Side-chain swaps in an antibody Fv modelled against a RelE/ParE family toxin

The starting design was an antibody Fv, posed across the helices and N-terminal strand of a type II toxin-antitoxin system RelE/ParE family toxin from Bacteroidota. All structures and binding effects were computed, not measured. Residues are numbered sequentially along each chain, without an antibody numbering scheme.

Target: MSYPIFWSDEAIRNLETILSYLSTKWTEKEASSFKARLAEQLSIISKFPTVFPVSPSVPRLRKAVLTKQTIIFYEFRDQHIYIAYLFESRQNPDKVS

Starting design: VH: QVQLVESGGGVVQPGRSLRLSCASSGFTFSKYRMHWVRQPPGKGLEWVAFIRRNGNLKYYSDSVKGRFTISRDNSKNTVYLQMNSLRAEDTALYYCARLGGMTRSPSYGSYWGQGTLVTVSS VL: EIVLTQSPSSLSASVQDRVTITCRASQVINTPVAWFQQKPGKAPKLLIYATSNLHSGVPSRFRGSGSGTDFTLTISSLQPEDFATYYCQQELIFIATFGGGTKVDIK

Structure prediction before any mutation:
Amino acid sequence: MSYPIFWSDEAIRNLETILSYLSTKWTEKEASSFKARLAEQLSIISKFPTVFPVSPSVPRLRKAVLTKQTIIFYEFRDQHIYIAYLFESRQNPDKVS
Amino acid sequence: QVQLVESGGGVVQPGRSLRLSCASSGFTFSKYRMHWVRQPPGKGLEWVAFIRRNGNLKYYSDSVKGRFTISRDNSKNTVYLQMNSLRAEDTALYYCARLGGMTRSPSYGSYWGQGTLVTVSS
Amino acid sequence: EIVLTQSPSSLSASVQDRVTITCRASQVINTPVAWFQQKPGKAPKLLIYATSNLHSGVPSRFRGSGSGTDFTLTISSLQPEDFATYYCQQELIFIATFGGGTKVDIK
Repeated sequence: MSYPIFWSDEAIRNLETILSYLSTKWTEKEASSFKARLAEQLSIISKFPTVFPVSPSVPRLRKAVLTKQTIIFYEFRDQHIYIAYLFESRQNPDKVS
Repeated sequence: QVQLVESGGGVVQPGRSLRLSCASSGFTFSKYRMHWVRQPPGKGLEWVAFIRRNGNLKYYSDSVKGRFTISRDNSKNTVYLQMNSLRAEDTALYYCARLGGMTRSPSYGSYWGQGTLVTVSS
Repeated sequence: EIVLTQSPSSLSASVQDRVTITCRASQVINTPVAWFQQKPGKAPKLLIYATSNLHSGVPSRFRGSGSGTDFTLTISSLQPEDFATYYCQQELIFIATFGGGTKVDIK
């Protein structure tokens, strides 16, 4: 059984920022690789929404590591998955344009 | 009330260029990502391009990549489609649209203009 | 790349018939599906968002459902104003995809 995934506005903004960063500061190949890994991880979350651990600091959210630099924070509730935000360590606030 | 009005369509020869505009009103334009979607006469809907709310992330369908450029001017509430190296298969009614397929918001509608016709023929 | 395949591509039905339109994704999708109605000479009109939610002002005879690769739009009792072309749509990582459309004609 596969559960639907919905994105918060913040998570959409996070995704936009990550993809823009990868495209401008790295390569289109790196951005494409990230999108492929994201799609695969979303498929896992969709099929097994409770397989990833609950975050100790925000207990209603689960934490799925996507890459060394990117973590997906999501909630599974009422047979729906809600992506709350993405954390990206490569982005420094001083580098945001 | 949300309005999207496309303009700039016309009849052009293959290999020529055309620039479409889509003027918006009735919503805070700078907060929304925008799309172009086209429909060849008698055929289905085909997604063309996407642009991020601040304009610095863009995606294109494979059929137009390298030839079309999407852009926006948030101070004018307008999105643009620069179409270069036009081909007969680009003949279509071009819609600008505000699509919202990734969210669950009940207020997030899909809004479309009435389209502007581009005919590419010799 | 995700391809949405609608079936049937066209159908003929009578007023008050139950009509079911299928949208099949080329791979499992975890994003919601939208359904649009389009009448000749008009822009597409949103019917269903988030797979199963009726858009404001849409009659309750329309129903969306599905998950994974298989999604359906059902019209429980077809009315004269429902003769149109219907499209499914999804968006994954900002790339939108439309089904090929299903034309519903009067019998």

Heavy-chain CDR-H2 lay along a target helix, where R52 and R53 formed salt bridges with E16 and N56 hydrogen-bonded to S20. Light-chain F94 rested on the same helix. Heavy-chain M102 and light-chain N30 made backbone hydrogen bonds with target strand residues W7 and I5, respectively.

Step 1. The swap was heavy-chain T103I in CDR-H3, where threonine had grazed target F6, W7, D9 and I12. Computed binding fell sharply, and the variant could not be placed reliably. Isoleucine is larger and lacks a hydroxyl, which may matter so close to the target's backbone.

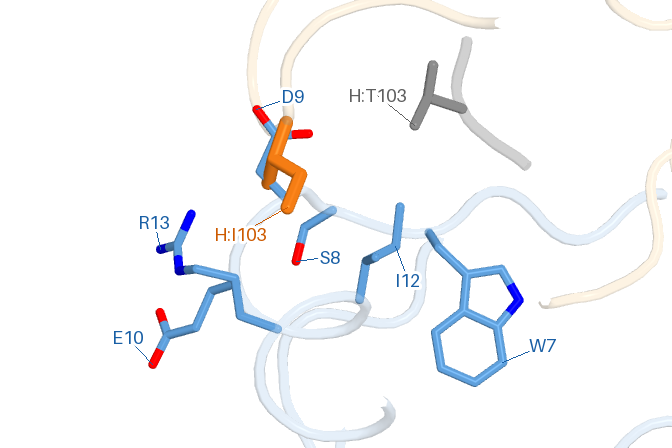
Heavy-chain T103I laid onto the earlier pose near target W7, D9 and I12, with the old side chain gray, the new one orange and target residues blue. The close-ups each come from a single predicted structure, whose polar contacts are dashed; the text counts only contacts that most of the models share.

Step 2. Light-chain P32, which lay against target F6 from CDR-L1, was changed in the swap P32E. This was a far poorer predicted binder, with no dependable pose. A carboxylate probably suited the aromatic ring badly, and the loop may have needed proline's rigidity.

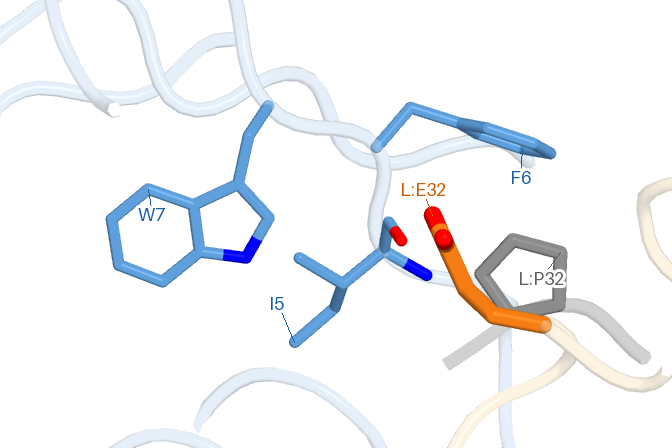
Light-chain P32E laid onto the earlier pose beside target I5, F6 and W7.

Step 3. Light-chain F94Y altered the CDR-L3 ring that nestled among target I12, L15, E16 and L19. Computed binding went down steeply, and the pose became uncertain. The largely nonpolar site may have offered neither room nor a partner for the added hydroxyl.

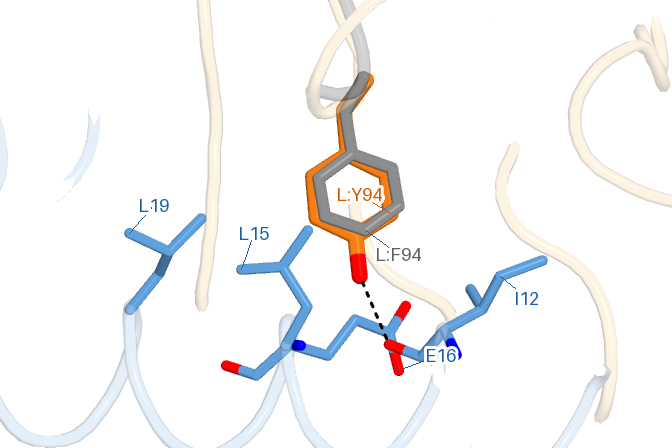
Light-chain F94Y with target I12, L15, E16 and L19.

Step 4. In CDR-H2, heavy-chain L57R replaced a leucine that leaned on target L19. The result was a much poorer predicted binder that found no convincing placement. A long, charged side chain was probably a poor substitute in a leucine-to-leucine contact.

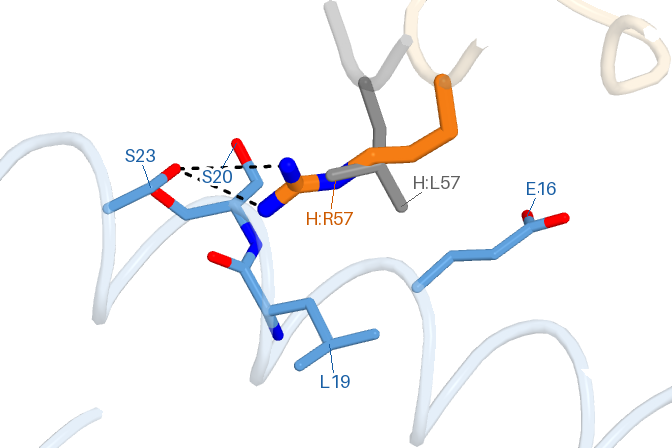
Heavy-chain L57R near target E16, L19, S20 and S23.

Step 5. Light-chain F94W put tryptophan in place of the phenylalanine touching target I12, L15, E16 and L19. Again computed binding dropped far, leaving no trustworthy pose. Tyrosine and tryptophan both add bulk and a polar group, so the site seemed to favor a plain phenyl ring.

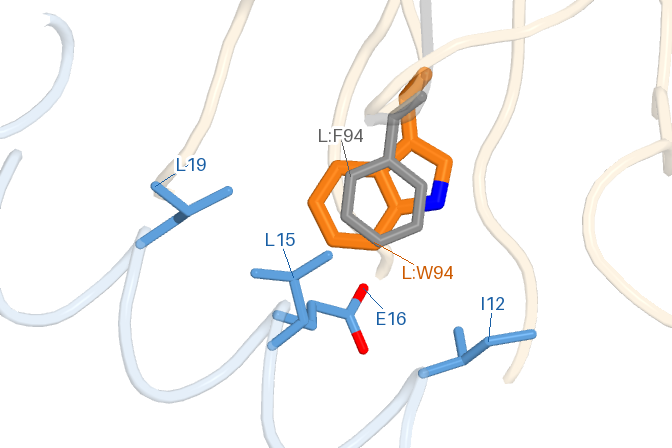
Light-chain F94W among target I12, L15, E16 and L19.

Step 6. Heavy-chain R104P changed a CDR-H3 arginine that rested on target F6. Computed binding stayed about level, and the starting design remained the running best. Proline also touched F6, suggesting that this contact needed nonpolar surface more than charge.

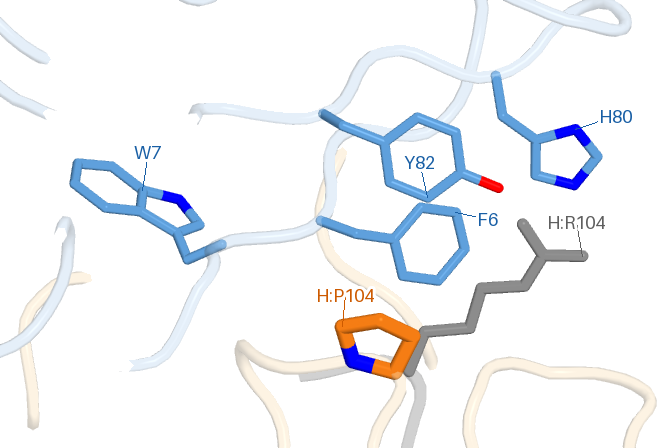
Heavy-chain R104P with target F6, W7, H80 and Y82.

Step 7. The swap heavy-chain S105D involved a CDR-H3 serine with no lasting target contact. Computed binding went up, and the variant became the running best. The aspartate made no steady contact either, but heavy-chain R33 now touched target E16, and heavy-chain R104 hydrogen-bonded to target H80. The effect was presumably indirect, perhaps through loop shape.

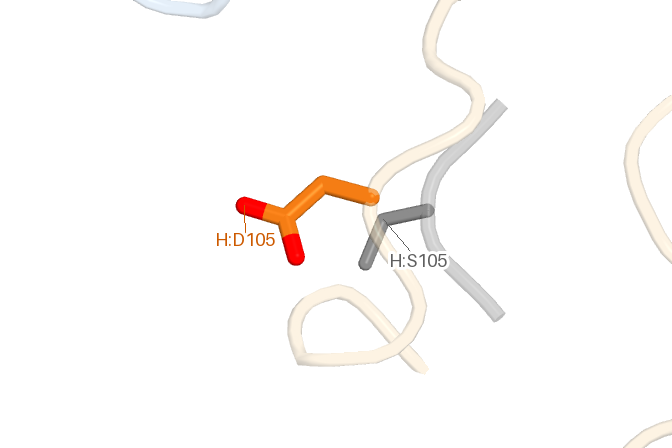
Heavy-chain S105D, with no target residue close enough to be drawn.

Step 8. Heavy-chain Y59W enlarged a CDR-H2 residue that only brushed target L19 and K35. It was a poorer predicted binder than the running best. Tryptophan pressed against L19, A31 and K35, but both contacts gained in step 7 disappeared, as did a hydrogen bond from heavy-chain T103 to the backbone of target W7. The larger ring may have nudged the Fv out of position.

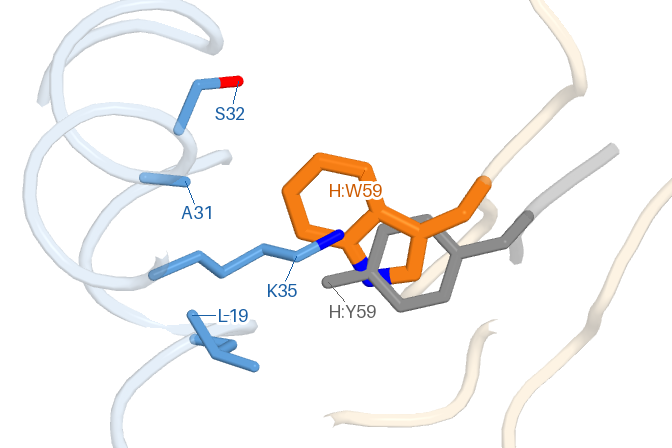
Heavy-chain Y59W near target L19, A31, S32 and K35.

Step 9. Heavy-chain R52K and Y108H were combined with light-chain N30S. R52 had formed a salt bridge with target E16 and a hydrogen bond with T17, Y108 had hydrogen-bonded to target D9, and N30 had lain against target I5. Computed binding went down. K52 hydrogen-bonded to the E16 backbone and S20 without a salt bridge, H108 scarcely reached D9, and S30 kept the I5 contacts. Weaker pairing with the two acids was a plausible cause, though no swap was isolated.

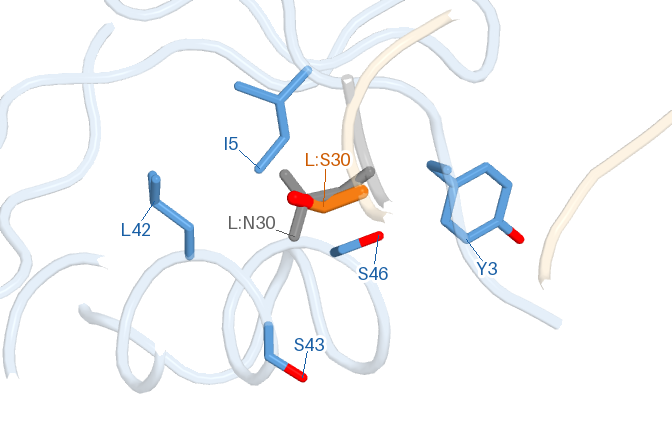
Light-chain N30S with target Y3, I5, L42, S43 and S46.

Step 10. Heavy-chain R53E and N56R were made together with light-chain N30F. R53 had formed salt bridges with target D9 and E16 while lying close to R13, N56 had hydrogen-bonded to S20, and N30 had held I5. The combination was a far poorer predicted binder. E53 put a negative charge near E16, and R56 hardly met S20, although F30 extended to A39, L42 and S43. The charge reversal was a likely contributor, but the three effects could not be separated.

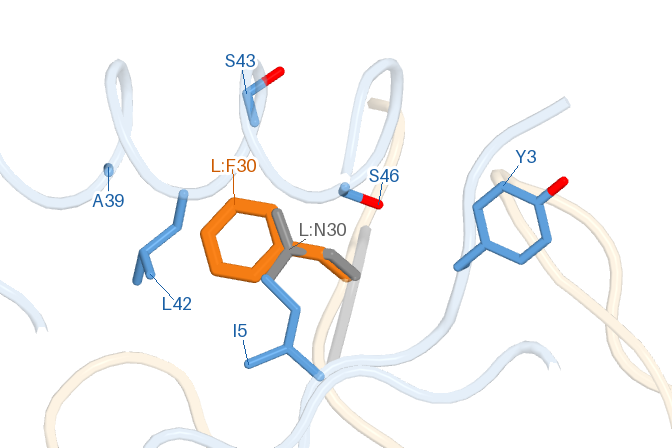
Light-chain N30F with target Y3, I5, A39, L42, S43 and S46.

Step 11. In CDR-L3, light-chain I93P replaced an isoleucine that sat against target K35 and L38. Computed binding declined. Proline reached only K35, and the same three heavy-chain contacts lost in step 8 vanished. A shorter side chain and a constrained backbone may have disturbed how the Fv sat.

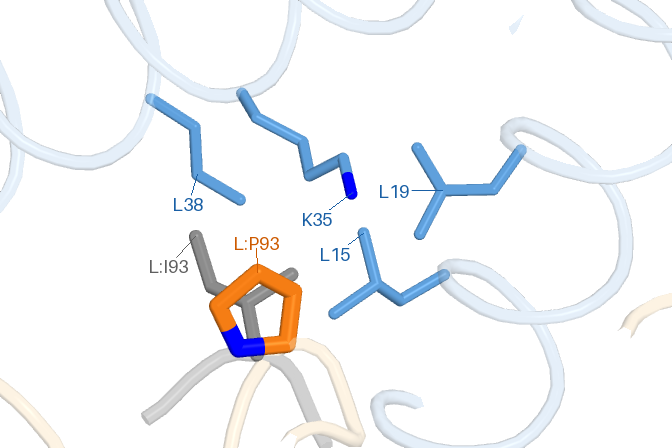
Light-chain I93P near target L15, L19, K35 and L38.

Step 12. Heavy-chain R52N and R104P were paired with light-chain N30Y. R52 had engaged target E16 and T17, R104 had touched F6 and hydrogen-bonded to H80 and Y82, and N30 had contacted I5. This better predicted binder became the running best, with all three swaps carried forward. N52 hydrogen-bonded to E16, P104 lay on F6, and Y30 kept the I5 backbone bond while spreading onto L42, S43 and S46. That wider coverage may have helped, but no single swap could be credited, and R104P alone had made little difference earlier. The salt bridge from position 52 was evidently dispensable in this combination.

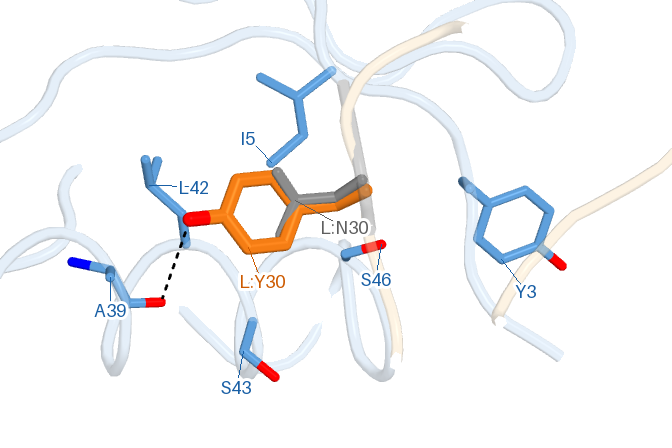
Light-chain N30Y with target Y3, I5, A39, L42, S43 and S46.

Step 13. Heavy-chain N52H exchanged the asparagine that touched and hydrogen-bonded to target E16. Computed binding went down by a wide margin. Histidine kept both interactions, but heavy-chain R53 lost its salt bridge to target D9, and heavy-chain N56 its hydrogen bond to S20. The rigid ring may have displaced its CDR-H2 neighbors, where a flexible arginine or a small asparagine had not.

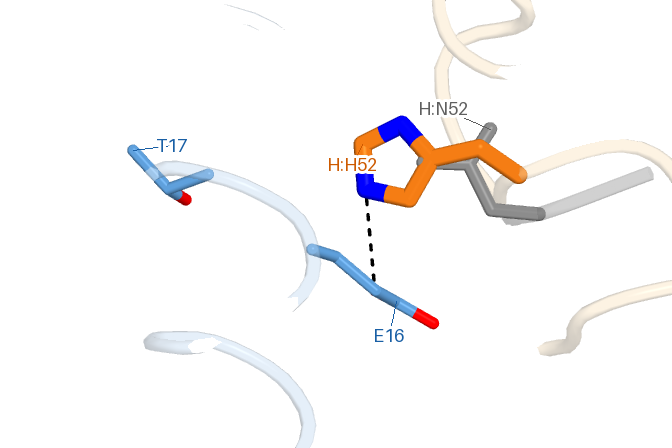
Heavy-chain N52H beside target E16 and T17.

Step 14. Light-chain S52D changed a CDR-L2 serine that had no consistent contact with the target. Computed binding was essentially unchanged, and the swap was not kept. The aspartate also stayed clear of the target, which probably explained the indifference.

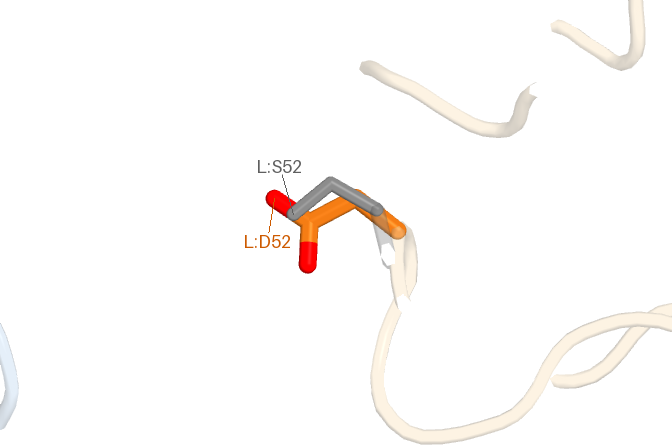
Light-chain S52D, with no target residue near enough to be shown.

Step 15. Light-chain L92D replaced a CDR-L3 leucine that likewise lacked a steady target contact. Computed binding rose, making this the running best. The aspartate did not engage the target, while light-chain Y30 gained target A39 and let go of S46. The contacts did not clearly explain the improvement.

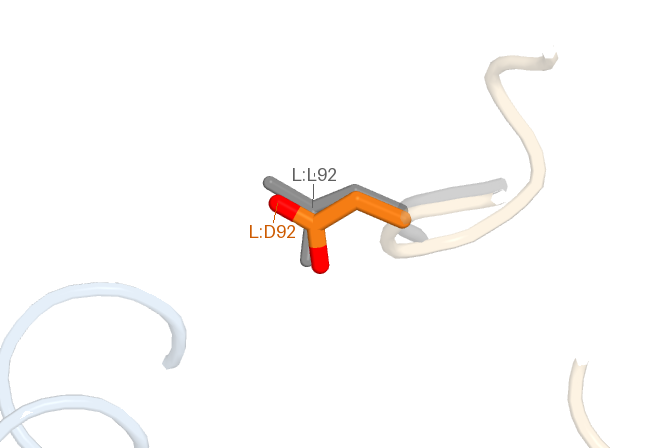
Light-chain L92D, with no target residue within drawing range.

The best design overall came from step 15 and carried heavy-chain R52N, R104P and S105D with light-chain N30Y and L92D. It was a far better predicted binder than the starting design, and its interface was modelled with confidence.

Final design: VH: QVQLVESGGGVVQPGRSLRLSCASSGFTFSKYRMHWVRQPPGKGLEWVAFINRNGNLKYYSDSVKGRFTISRDNSKNTVYLQMNSLRAEDTALYYCARLGGMTPDPSYGSYWGQGTLVTVSS VL: EIVLTQSPSSLSASVQDRVTITCRASQVIYTPVAWFQQKPGKAPKLLIYATSNLHSGVPSRFRGSGSGTDFTLTISSLQPEDFATYYCQQEDIFIATFGGGTKVDIK

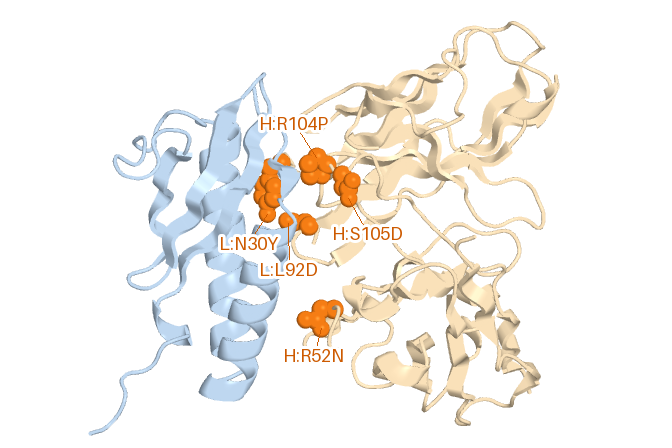
The whole final complex, with the target pale blue, the binder pale orange and side chains that differ from the start as orange spheres.

The predictions favored nonpolar side chains of closely matched size on the target's hydrophobic surfaces: light-chain F94 among I12, L15 and L19, heavy-chain L57 on L19, and light-chain I93 against K35 and L38. Target F6 was covered by compact residues, light-chain P32 and A50 and heavy-chain P104. Heavy-chain M102 and light-chain Y30 anchored the strand through backbone bonds, with the tyrosine also reaching the adjacent helix.

On the polar side, the favored arrangement had heavy-chain R53 bridging target D9 and E16, N52 bonding to E16, N56 bonding to S20, and threonine retained at heavy-chain 103. Aspartates at heavy-chain 105 and light-chain 92 raised computed binding without steady target contact, though one at light-chain 52 did not. The predictions argued against charge at light-chain 32 or heavy-chain 57, larger rings at light-chain 94 or heavy-chain 59, proline at light-chain 93, histidine at heavy-chain 52 and, less certainly, an acid at heavy-chain 53 facing target E16.